# Fitting an antibody Fv to a basic, aromatic surface of RamA

The site on RamA, a protein from Enterobacterales, posed a mixed chemical problem. Lysines and an arginine lay among exposed aromatic rings on a largely helical surface, so a binder had to cover nonpolar groups while accommodating charges that are costly to take out of water. Every structure here was computed, and each effect reflects a prediction model's score for the interface rather than a measurement.

The target sequence was: MKKEIIDDLITWINSDLTRPLKIKDVARKAGYSKWHLQRVFYNITNQKLGNYIRERRLAQAANDLKCTDDRIIDISMKYGYDSQQSFSRVFVRRYQITPLSYRRMGRTANNQCINAHNV

The starting Fv was: VH: EVQLVESGGGLVQPGRSLRLSCTASGFTFSSYAMSWVRQAPGKGLEWVAEIATKKHNGHTEYAESVKGRFTISRDDSKSIVYLQMNSLRTEDTALYYCTRIQAFSIPDTQQETIALDVWGKGTTVTVSS VL: DIQMTQSPSSVSASVGDRVTITCRASQSVDVFLNWYQQKPGKAPKLLIYAASSLYSGVPSRFSGSGSGTDFTLTISSLQPEDFASYFCQQDIGPALTFGGGTKVEME

The two are predicted to dock like this:
Amino acid sequence: MKKEIIDDLITWINSDLTRPLKIKDVARKAGYSKWHLQRVFYNITNQKLGNYIRERRLAQAANDLKCTDDRIIDISMKYGYDSQQSFSRVFVRRYQITPLSYRRMGRTANNQCINAHNV
Amino acid sequence: EVQLVESGGGLVQPGRSLRLSCTASGFTFSSYAMSWVRQAPGKGLEWVAEIATKKHNGHTEYAESVKGRFTISRDDSKSIVYLQMNSLRTEDTALYYCTRIQAFSIPDTQQETIALDVWGKGTTVTVSS
Amino acid sequence: DIQMTQSPSSVSASVGDRVTITCRASQSVDVFLNWYQQKPGKAPKLLIYAASSLYSGVPSRFSGSGSGTDFTLTISSLQPEDFASYFCQQDIGPALTFGGGTKVEME
């Protein structure tokens, strides 16, 4: 029951990572208060909801870097970052290289692009 | 003059039932989640149950030690939260506090934390042969 | 459930002393950690929420620190009204579990 709600919520989150996905938006979708959703999500997934969404958005942004010519600033705004600087800082922390370098590496390596509609 | 007043405690035999009430005043009761916390004599605090507002579908949570035996409910028109305690055991002996759940925003994180910011004086439940 | 372990279980101190109480969670609770004070025969009172945020009306001699699994409550200069038991409590897990408490008593 709670697991089914959380599984459906995860499906909904991944169906469009560019929509507003603040904790309040996700909580409204689930019919929980923010704090109750945080506890239920953590209990079932062993992850904090905010960390989960951040990791998913970052993975999709990485895919956009190698699979599109979109400007890095536009990718950063698409996934809810306030600035390219903030996006780049988080990206470097996660991937250990800059978004630009990641894009360049993807262009010189034989990479396969992931269809966004598969999530 | 925010106030929570518990009642309904008493001495009961194991296996019997008891219903606790908590009457709230001095705040908009329907806007707050509520909980019960108990304290066995000379022991620490144990969270028992909580209930969300009707806005959040009245969702309930229970400690594993009471799940299936205790039921929390609320009546917003009377500003009362209840704890129905069935199949009582000697280990349920405690002072039972009604508490108000206050949410706090954690800046820059979009997260919300909670704490129990208002407590009643408690009502004593003794389960003994 | 997340287990909360407090130490020490009791401490003897004098007025004016600096008192430090620790709380350890069995798994990360991030900053989702509250502190309560309970005087004999009274209900608990909230002191600190979100690990380090001082609740309204609580004296500035109380402070909290930590994140993850290790947390500290500090009373910078103990006052007569501070002799009480102190409890930590996490609010990230499915159950709102409390530590076992620390009794601060007059030496």
């Amino acid at each position: 029951m709670k697991k089914e709600i959380i599984d459906d919520l995860i499906t909904w989150i991944n169906s469009d990572l560019t929509r507003p996905l603040k904790i309040k938006d996700v909580a409204r979708k689930a019919g929980y208060s923010k704090w109750h959703l945080q506890r239920v999500f953590y209990n079932i997934t062993n992850q904090k909801l905010g960390n989960y969404i951040r990791e998913r958005r970052l993975a999709q942004a990485a895919n956009d870097l190698k699979c599109t010519d979109d400007r890095i600033i536009d990718i950063s705004m698409k996934y809810g970052y306030d600035s390219q600087q903030s996006f780049s800082r988080v990206f470097v922390r996660r991937y250990q290289i800059t978004p630009l370098s990641y894009r360049r590496m993807g262009r010189t390596a034989n990479n396969q692009c992931i269809n966004a509609h598969n999530v | 003059e925010v106030q929570l007043v518990e009642s309904g405690g008493g001495l009961v035999q194991p296996g019997r039932s008891l219903r606790l009430s908590c009457t709230a005043s001095g705040f908009t009761f329907s806007s707050y989640a509520m909980s019960w916390v108990r304290q066995a004599p000379g022991k620490g605090l144990e969270w028992v149950a909580e209930i969300a507002t009707k806005k959040h579908n009245g969702h309930t949570e229970y400690a594993e030690s009471v799940k299936g035996r205790f039921t929390i409910s609320r009546d917003d028109s009377k500003s009362i939260v209840y704890l129905q305690m069935n199949s009582l055991r000697t280990e349920d002996t405690a002072l039972y506090y009604c508490t108000r759940i206050q949410a706090f925003s954690i800046p820059d994180t979009q997260q919300e934390t909670i704490a129990l910011d208002v407590w009643g004086k408690g009502t004593t439940v003794t389960v003994s042969s | 459930d997340i287990q909360m372990t407090q130490s020490p279980s009791s401490v003897s101190a004098s007025v004016g002393d600096r008192v430090t109480i620790t709380c350890r969670a069995s798994q990360s609770v991030d900053v989702f950690l509250n502190w309560y004070q309970q005087k004999p025969g009274k209900a608990p009172k909230l002191l600190i929420y979100a690990a380090s945020s001082l609740y309204s009306g609580v004296p500035s001699r109380f402070s909290g620190s930590g994140s993850g699994t290790d947390f500290t409550l500090t009373i910078s200069s103990l006052q007569p009204e501070d002799f009480a038991s102190y409890f930590c409590q996490q609010d990230i897990g499915p159950a709102l579990t409390f530590g076992g408490g620390t009794k601060v008593e007059m030496e």

Antibody residues carry HC or LC for the heavy or light chain and are numbered sequentially along each, not by an antibody scheme. Residues without a prefix belong to RamA. Each trial was compared with the parent sequence, meaning the best design up to that point.

In the starting model, HC Ala33, HC Glu50, HC Ile101, HC Glu112 and HC Ile114 surrounded Trp35. Salt bridges joined HC Glu50 to Arg39, HC Glu61 to Lys2 and LC Asp30 to Lys48, while LC CDR3 ran along Arg39, Tyr42 and Asn43.

## HC CDR2 and LC CDR3 along the Trp35 helix

The first trial, HC A52D in CDR2, was predicted to stabilize the complex. Alanine had made no consistent contact with RamA, whereas aspartate hydrogen-bonded to Ser33 and rested against Trp35. A short carboxylate is a good acceptor for a serine hydroxyl, and it probably supplied a polar partner that a methyl group could not. The mutation was carried forward.

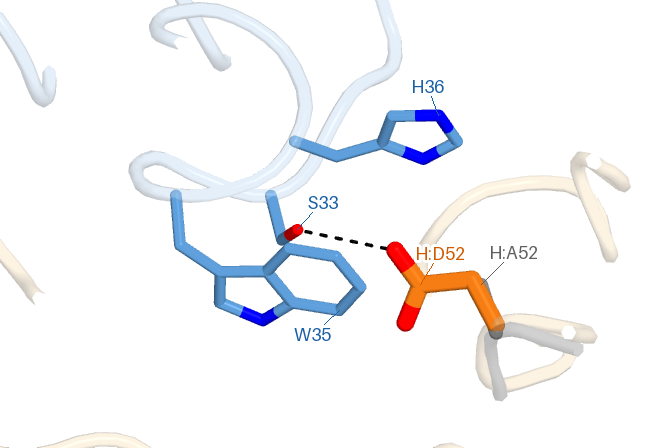
HC A52D is shown with Ser33, Trp35 and His36, with the old side chain in gray, the new one in orange and RamA residues in blue. The close-ups each come from a single predicted structure, whose polar contacts are dashed; the text counts only contacts that most of the models share.

With LC P94D in CDR3, predicted affinity was about the same, and proline stayed. Both residues lay against Asn43 and hydrogen-bonded to Arg39 through their own backbone. The added carboxylate formed no salt bridge with that arginine, a reminder that nearby opposite charges do not necessarily pair.

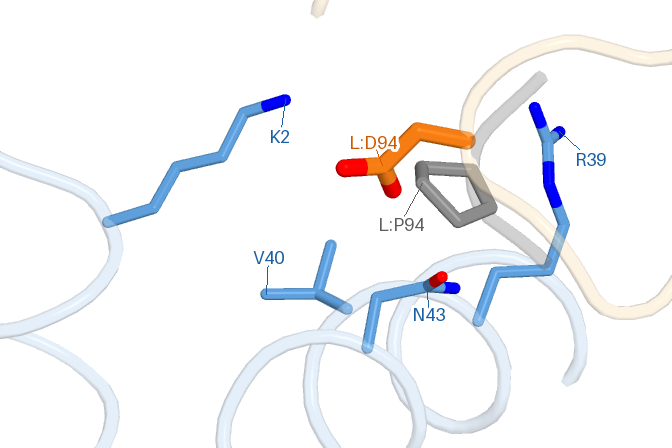
LC P94D is shown with RamA's Lys2, Arg39, Val40 and Asn43.

HC H56Y, back in CDR2, was level with the parent sequence by the score and was not kept. Tyrosine leaned on Tyr32 and Ser33 just as histidine had, so the larger ring apparently found nothing more to use.

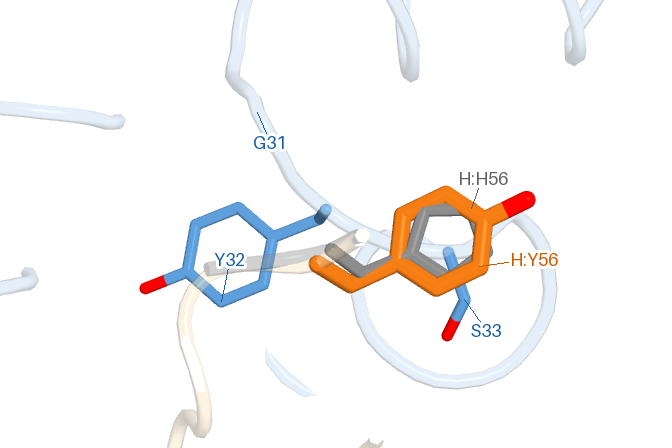
HC H56Y appears beside RamA's Gly31, Tyr32 and Ser33.

The pair HC H56Q and HC N57E was predicted to weaken binding and was dropped. Glutamine preserved the packing with Tyr32 and Ser33 and added a hydrogen bond to the Ser33 backbone. Glutamate, however, only grazed Gly31, whose backbone had been hydrogen-bonded to HC Asn57, and HC Asp52 lost its packing against Trp35. An asparagine amide can donate a hydrogen bond and a charged carboxylate cannot, which may explain the loss, although neither mutation was tested alone.

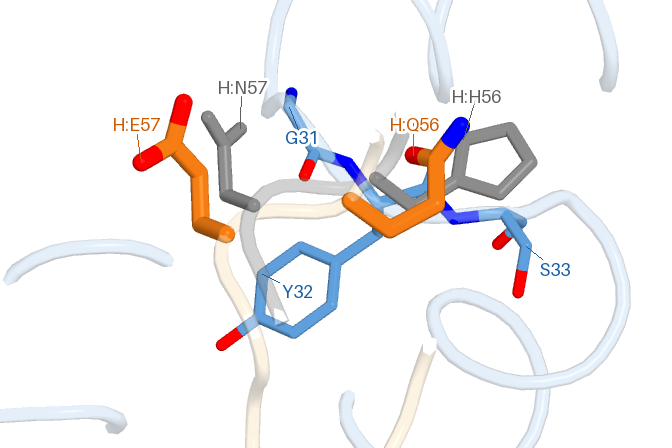
HC H56Q and HC N57E are drawn with RamA's Gly31, Tyr32 and Ser33.

LC D91N in CDR3 left predicted affinity essentially unchanged, so aspartate remained. Either residue made only marginal contact with Arg39, suggesting that this charge contributed little. Elsewhere, the model lost the packing of HC Asp52 against Trp35 and the hydrogen bonds from HC Gln110 to Ile23 and from LC Ser28 to Tyr42. Individual modelled contacts could therefore disappear without an evident cost.

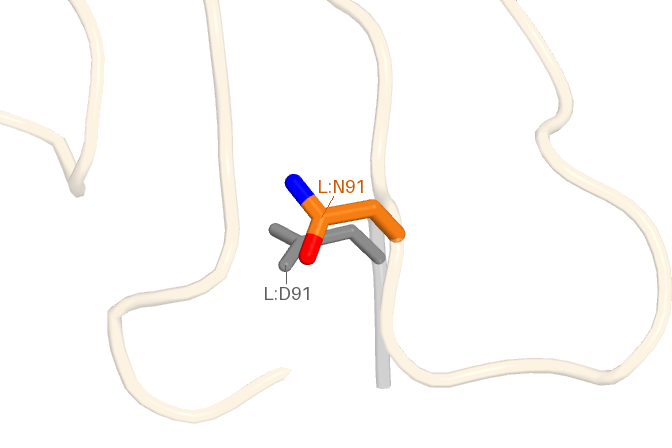
LC D91N is shown with no RamA residue near enough to be drawn.

## HC CDR3 near Ile23, Lys34 and Lys48

The variant combining HC Q110D and HC Q111E was expected to be a stronger binder. HC Asp110 retained glutamine's packing against Lys22 and Ile23 and its hydrogen bond to the Ile23 backbone, while its own backbone gained a hydrogen bond to Lys34. HC Gln111 had hardly reached RamA, but glutamate settled against Ile23 and formed a salt bridge with Lys48. LC Ile92 also came into contact with that lysine.

Acidic side chains plausibly suited this lysine-rich patch, although the trial could not divide the credit between them. Both mutations entered the parent sequence.

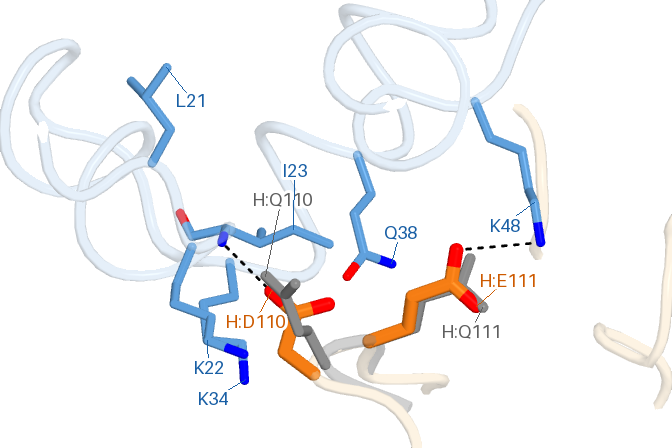
HC Q110D and HC Q111E are shown among RamA's Lys22, Ile23, Lys34, Gln38 and Lys48.

HC E111T together with HC E112W was predicted to destabilize the complex greatly. Threonine gave up the Ile23 packing and the Lys48 salt bridge, merely brushing Gln38. Tryptophan kept the contacts of HC Glu112, lying against Lys34 and Trp35 with a backbone hydrogen bond to Gln38, but HC Asp110 lost its bond to Lys34. Removing two negative charges, shortening one side chain and enlarging the other could all have contributed. Both glutamates stayed.

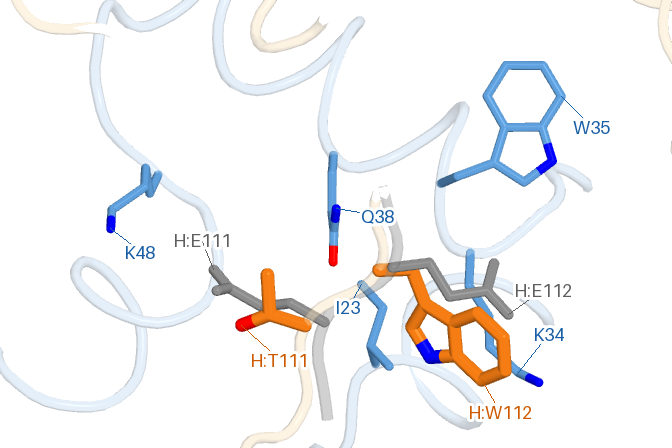
HC E111T and HC E112W appear with RamA's Ile23, Lys34, Trp35, Gln38 and Lys48.

For HC D110F, predicted affinity was much lower, and aspartate was retained. Phenylalanine made only glancing contact with Ile23, Lys34 and Gln38, forfeiting aspartate's packing and hydrogen bonds. More distant hydrogen bonds, from HC Thr60 to Lys2 and from LC Gln27 to Tyr42, also disappeared. HC Glu111 gained packing against Gln38 and Lys48, and HC Glu112 gained a salt bridge with Lys34, but these did not compensate. The position seemed to need a polar group to fasten the loop to RamA's backbone, which a phenyl ring cannot provide.

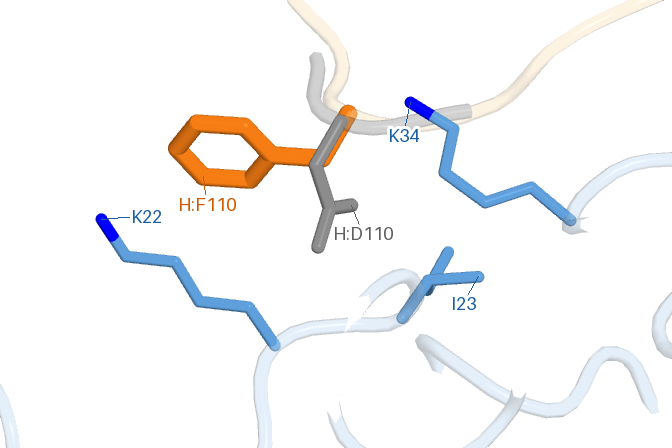
HC D110F is drawn beside RamA's Lys22, Ile23 and Lys34.

## The surface from Tyr32 to Asn43

HC H56Y was tried again on the updated parent sequence and made no appreciable difference to predicted binding. Either ring again rested on Tyr32 and Ser33, so the changes in HC CDR3 had apparently not altered this position's tolerance. Histidine stayed.

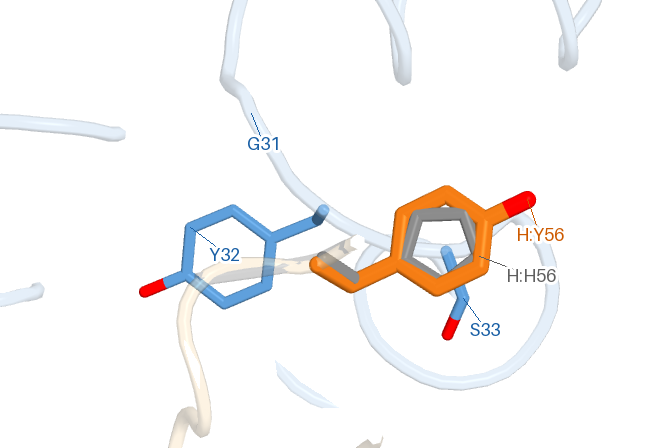
HC H56Y is shown against RamA's Gly31, Tyr32 and Ser33.

LC G93A in CDR3 was neither superior nor inferior by the score and was not adopted. Its backbone hydrogen bond to Arg39 persisted, and the adjacent LC Pro94 picked up contact with that arginine. There seemed to be room for a methyl group, but the main interaction did not require one.

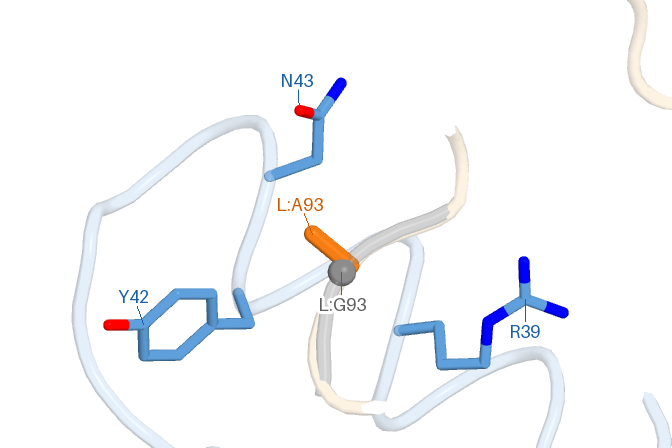
LC G93A appears with RamA's Arg39, Tyr42 and Asn43.

HC I114W in CDR3 gave a design expected to be a weaker binder, so isoleucine remained. Isoleucine had packed against Trp35, and tryptophan reached both Trp35 and Arg39. Meanwhile, packing was lost between HC Asp52 and Trp35 and between HC His59 and His36. The bulky indole may have crowded an already well-filled region, though the contacts alone did not establish the cause.

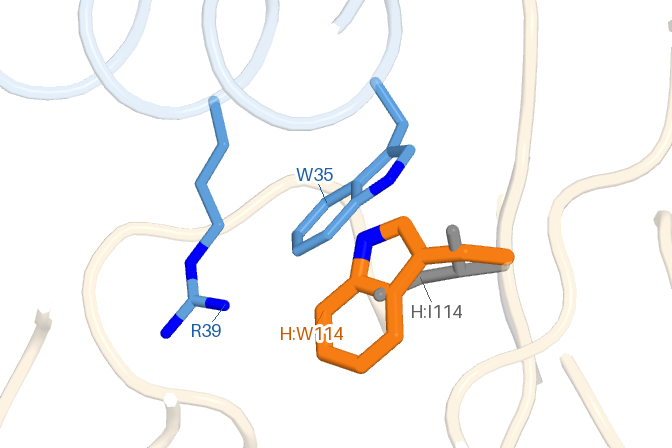
HC I114W is drawn with RamA's Trp35 and Arg39.

LC P94V in CDR3 was predicted to strengthen binding. Valine kept the backbone hydrogen bond to Arg39 and the contact with Asn43, and it added packing against Arg39 and Val40. The gain came despite lost packing between HC Glu50 and Trp35 and between HC His59 and His36.

Aspartate had brought no benefit at this position in an earlier parent sequence, so simply removing proline was an unlikely explanation. More probably, valine's branched hydrocarbon fitted the nonpolar surface offered by Val40 and the stem of Arg39. The mutation was carried forward.

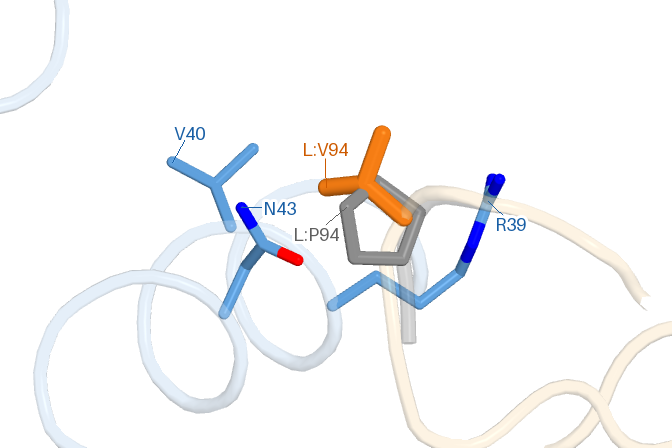
LC P94V is shown next to RamA's Arg39, Val40 and Asn43.

## The flanks at Tyr32, Ile23 and Lys48

Combining HC H56W with HC E111Y left predicted affinity about where it had been, and neither mutation was kept. Tryptophan covered Tyr32 and Ser33 as histidine had. Tyrosine lost glutamate's salt bridge but still lay against Ile23 and Lys48, adding contact with Gln38 and hydrogen bonds to the backbone of Gly50 and Asn51. These interactions may have replaced the ion pair, so a negative charge at HC position 111 was not indispensable, at least in this combination.

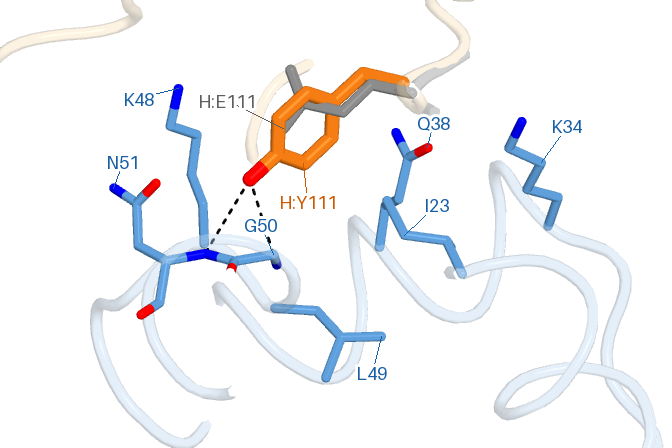
HC E111Y appears among RamA's Ile23, Gln38, Lys48, Gly50 and Asn51.

HC D110I, paired with LC F32W in CDR1, was far inferior by the score and was discarded. Isoleucine touched Ile23 but lost the Lys22 contact and the hydrogen bonds to Ile23 and Lys34. Tryptophan lay against Lys48, which LC Phe32 had scarcely reached, and HC Glu112 gained a salt bridge with Lys34. The resemblance to HC D110F suggested that losing aspartate was again costly, although a penalty from the tryptophan could not be excluded.

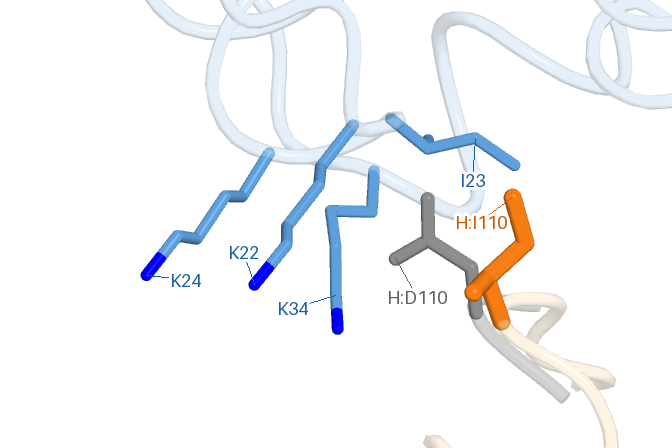
HC D110I is drawn with RamA's Lys22, Ile23, Lys24 and Lys34.

## The interface as a whole

The best design carried HC A52D, HC Q110D, HC Q111E and LC P94V. Its predicted affinity was much higher than that of the starting Fv, and its interface was modelled with confidence.

Its sequence was: VH: EVQLVESGGGLVQPGRSLRLSCTASGFTFSSYAMSWVRQAPGKGLEWVAEIDTKKHNGHTEYAESVKGRFTISRDDSKSIVYLQMNSLRTEDTALYYCTRIQAFSIPDTDEETIALDVWGKGTTVTVSS VL: DIQMTQSPSSVSASVGDRVTITCRASQSVDVFLNWYQQKPGKAPKLLIYAASSLYSGVPSRFSGSGSGTDFTLTISSLQPEDFASYFCQQDIGVALTFGGGTKVEME

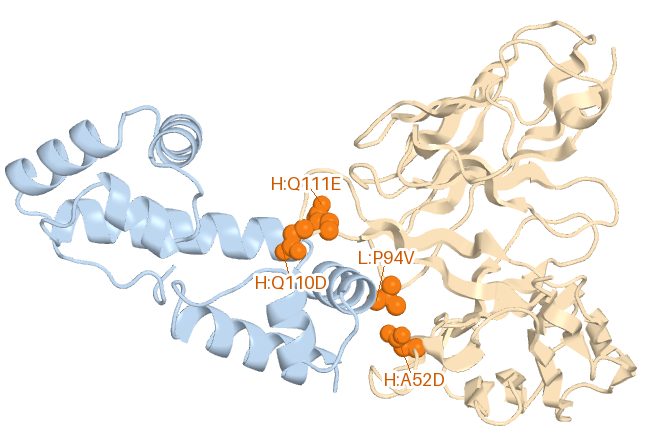
The whole final complex is shown with RamA in pale blue, the Fv in pale orange and the side chains that differ from the start as orange spheres.

The predictions favored a binder that enclosed Trp35 with HC Ala33, HC Ile101, HC Glu112 and HC Ile114, and placed a short acceptor, HC Asp52, beside Ser33 and His36. Around this core, the preferred design paired HC Glu50 with Arg39, HC Glu61 with Lys2, and both LC Asp30 and HC Glu111 with Lys48. HC position 110 was best served by a compact, hydrogen-bonding residue such as aspartate, HC position 111 by glutamate or possibly tyrosine reaching Ile23 and Lys48, and LC position 94 by a small, branched, nonpolar side chain against Val40.

Exchanging rings at HC position 56 and making conservative changes at LC positions 91 and 93 mattered little. The predictions disfavored hydrophobic residues at HC position 110 and tryptophan at HC position 114. On the less certain evidence of paired mutations, they also argued against giving up the hydrogen bond from HC Asn57 to Gly31, or removing the acids at HC positions 111 and 112 together.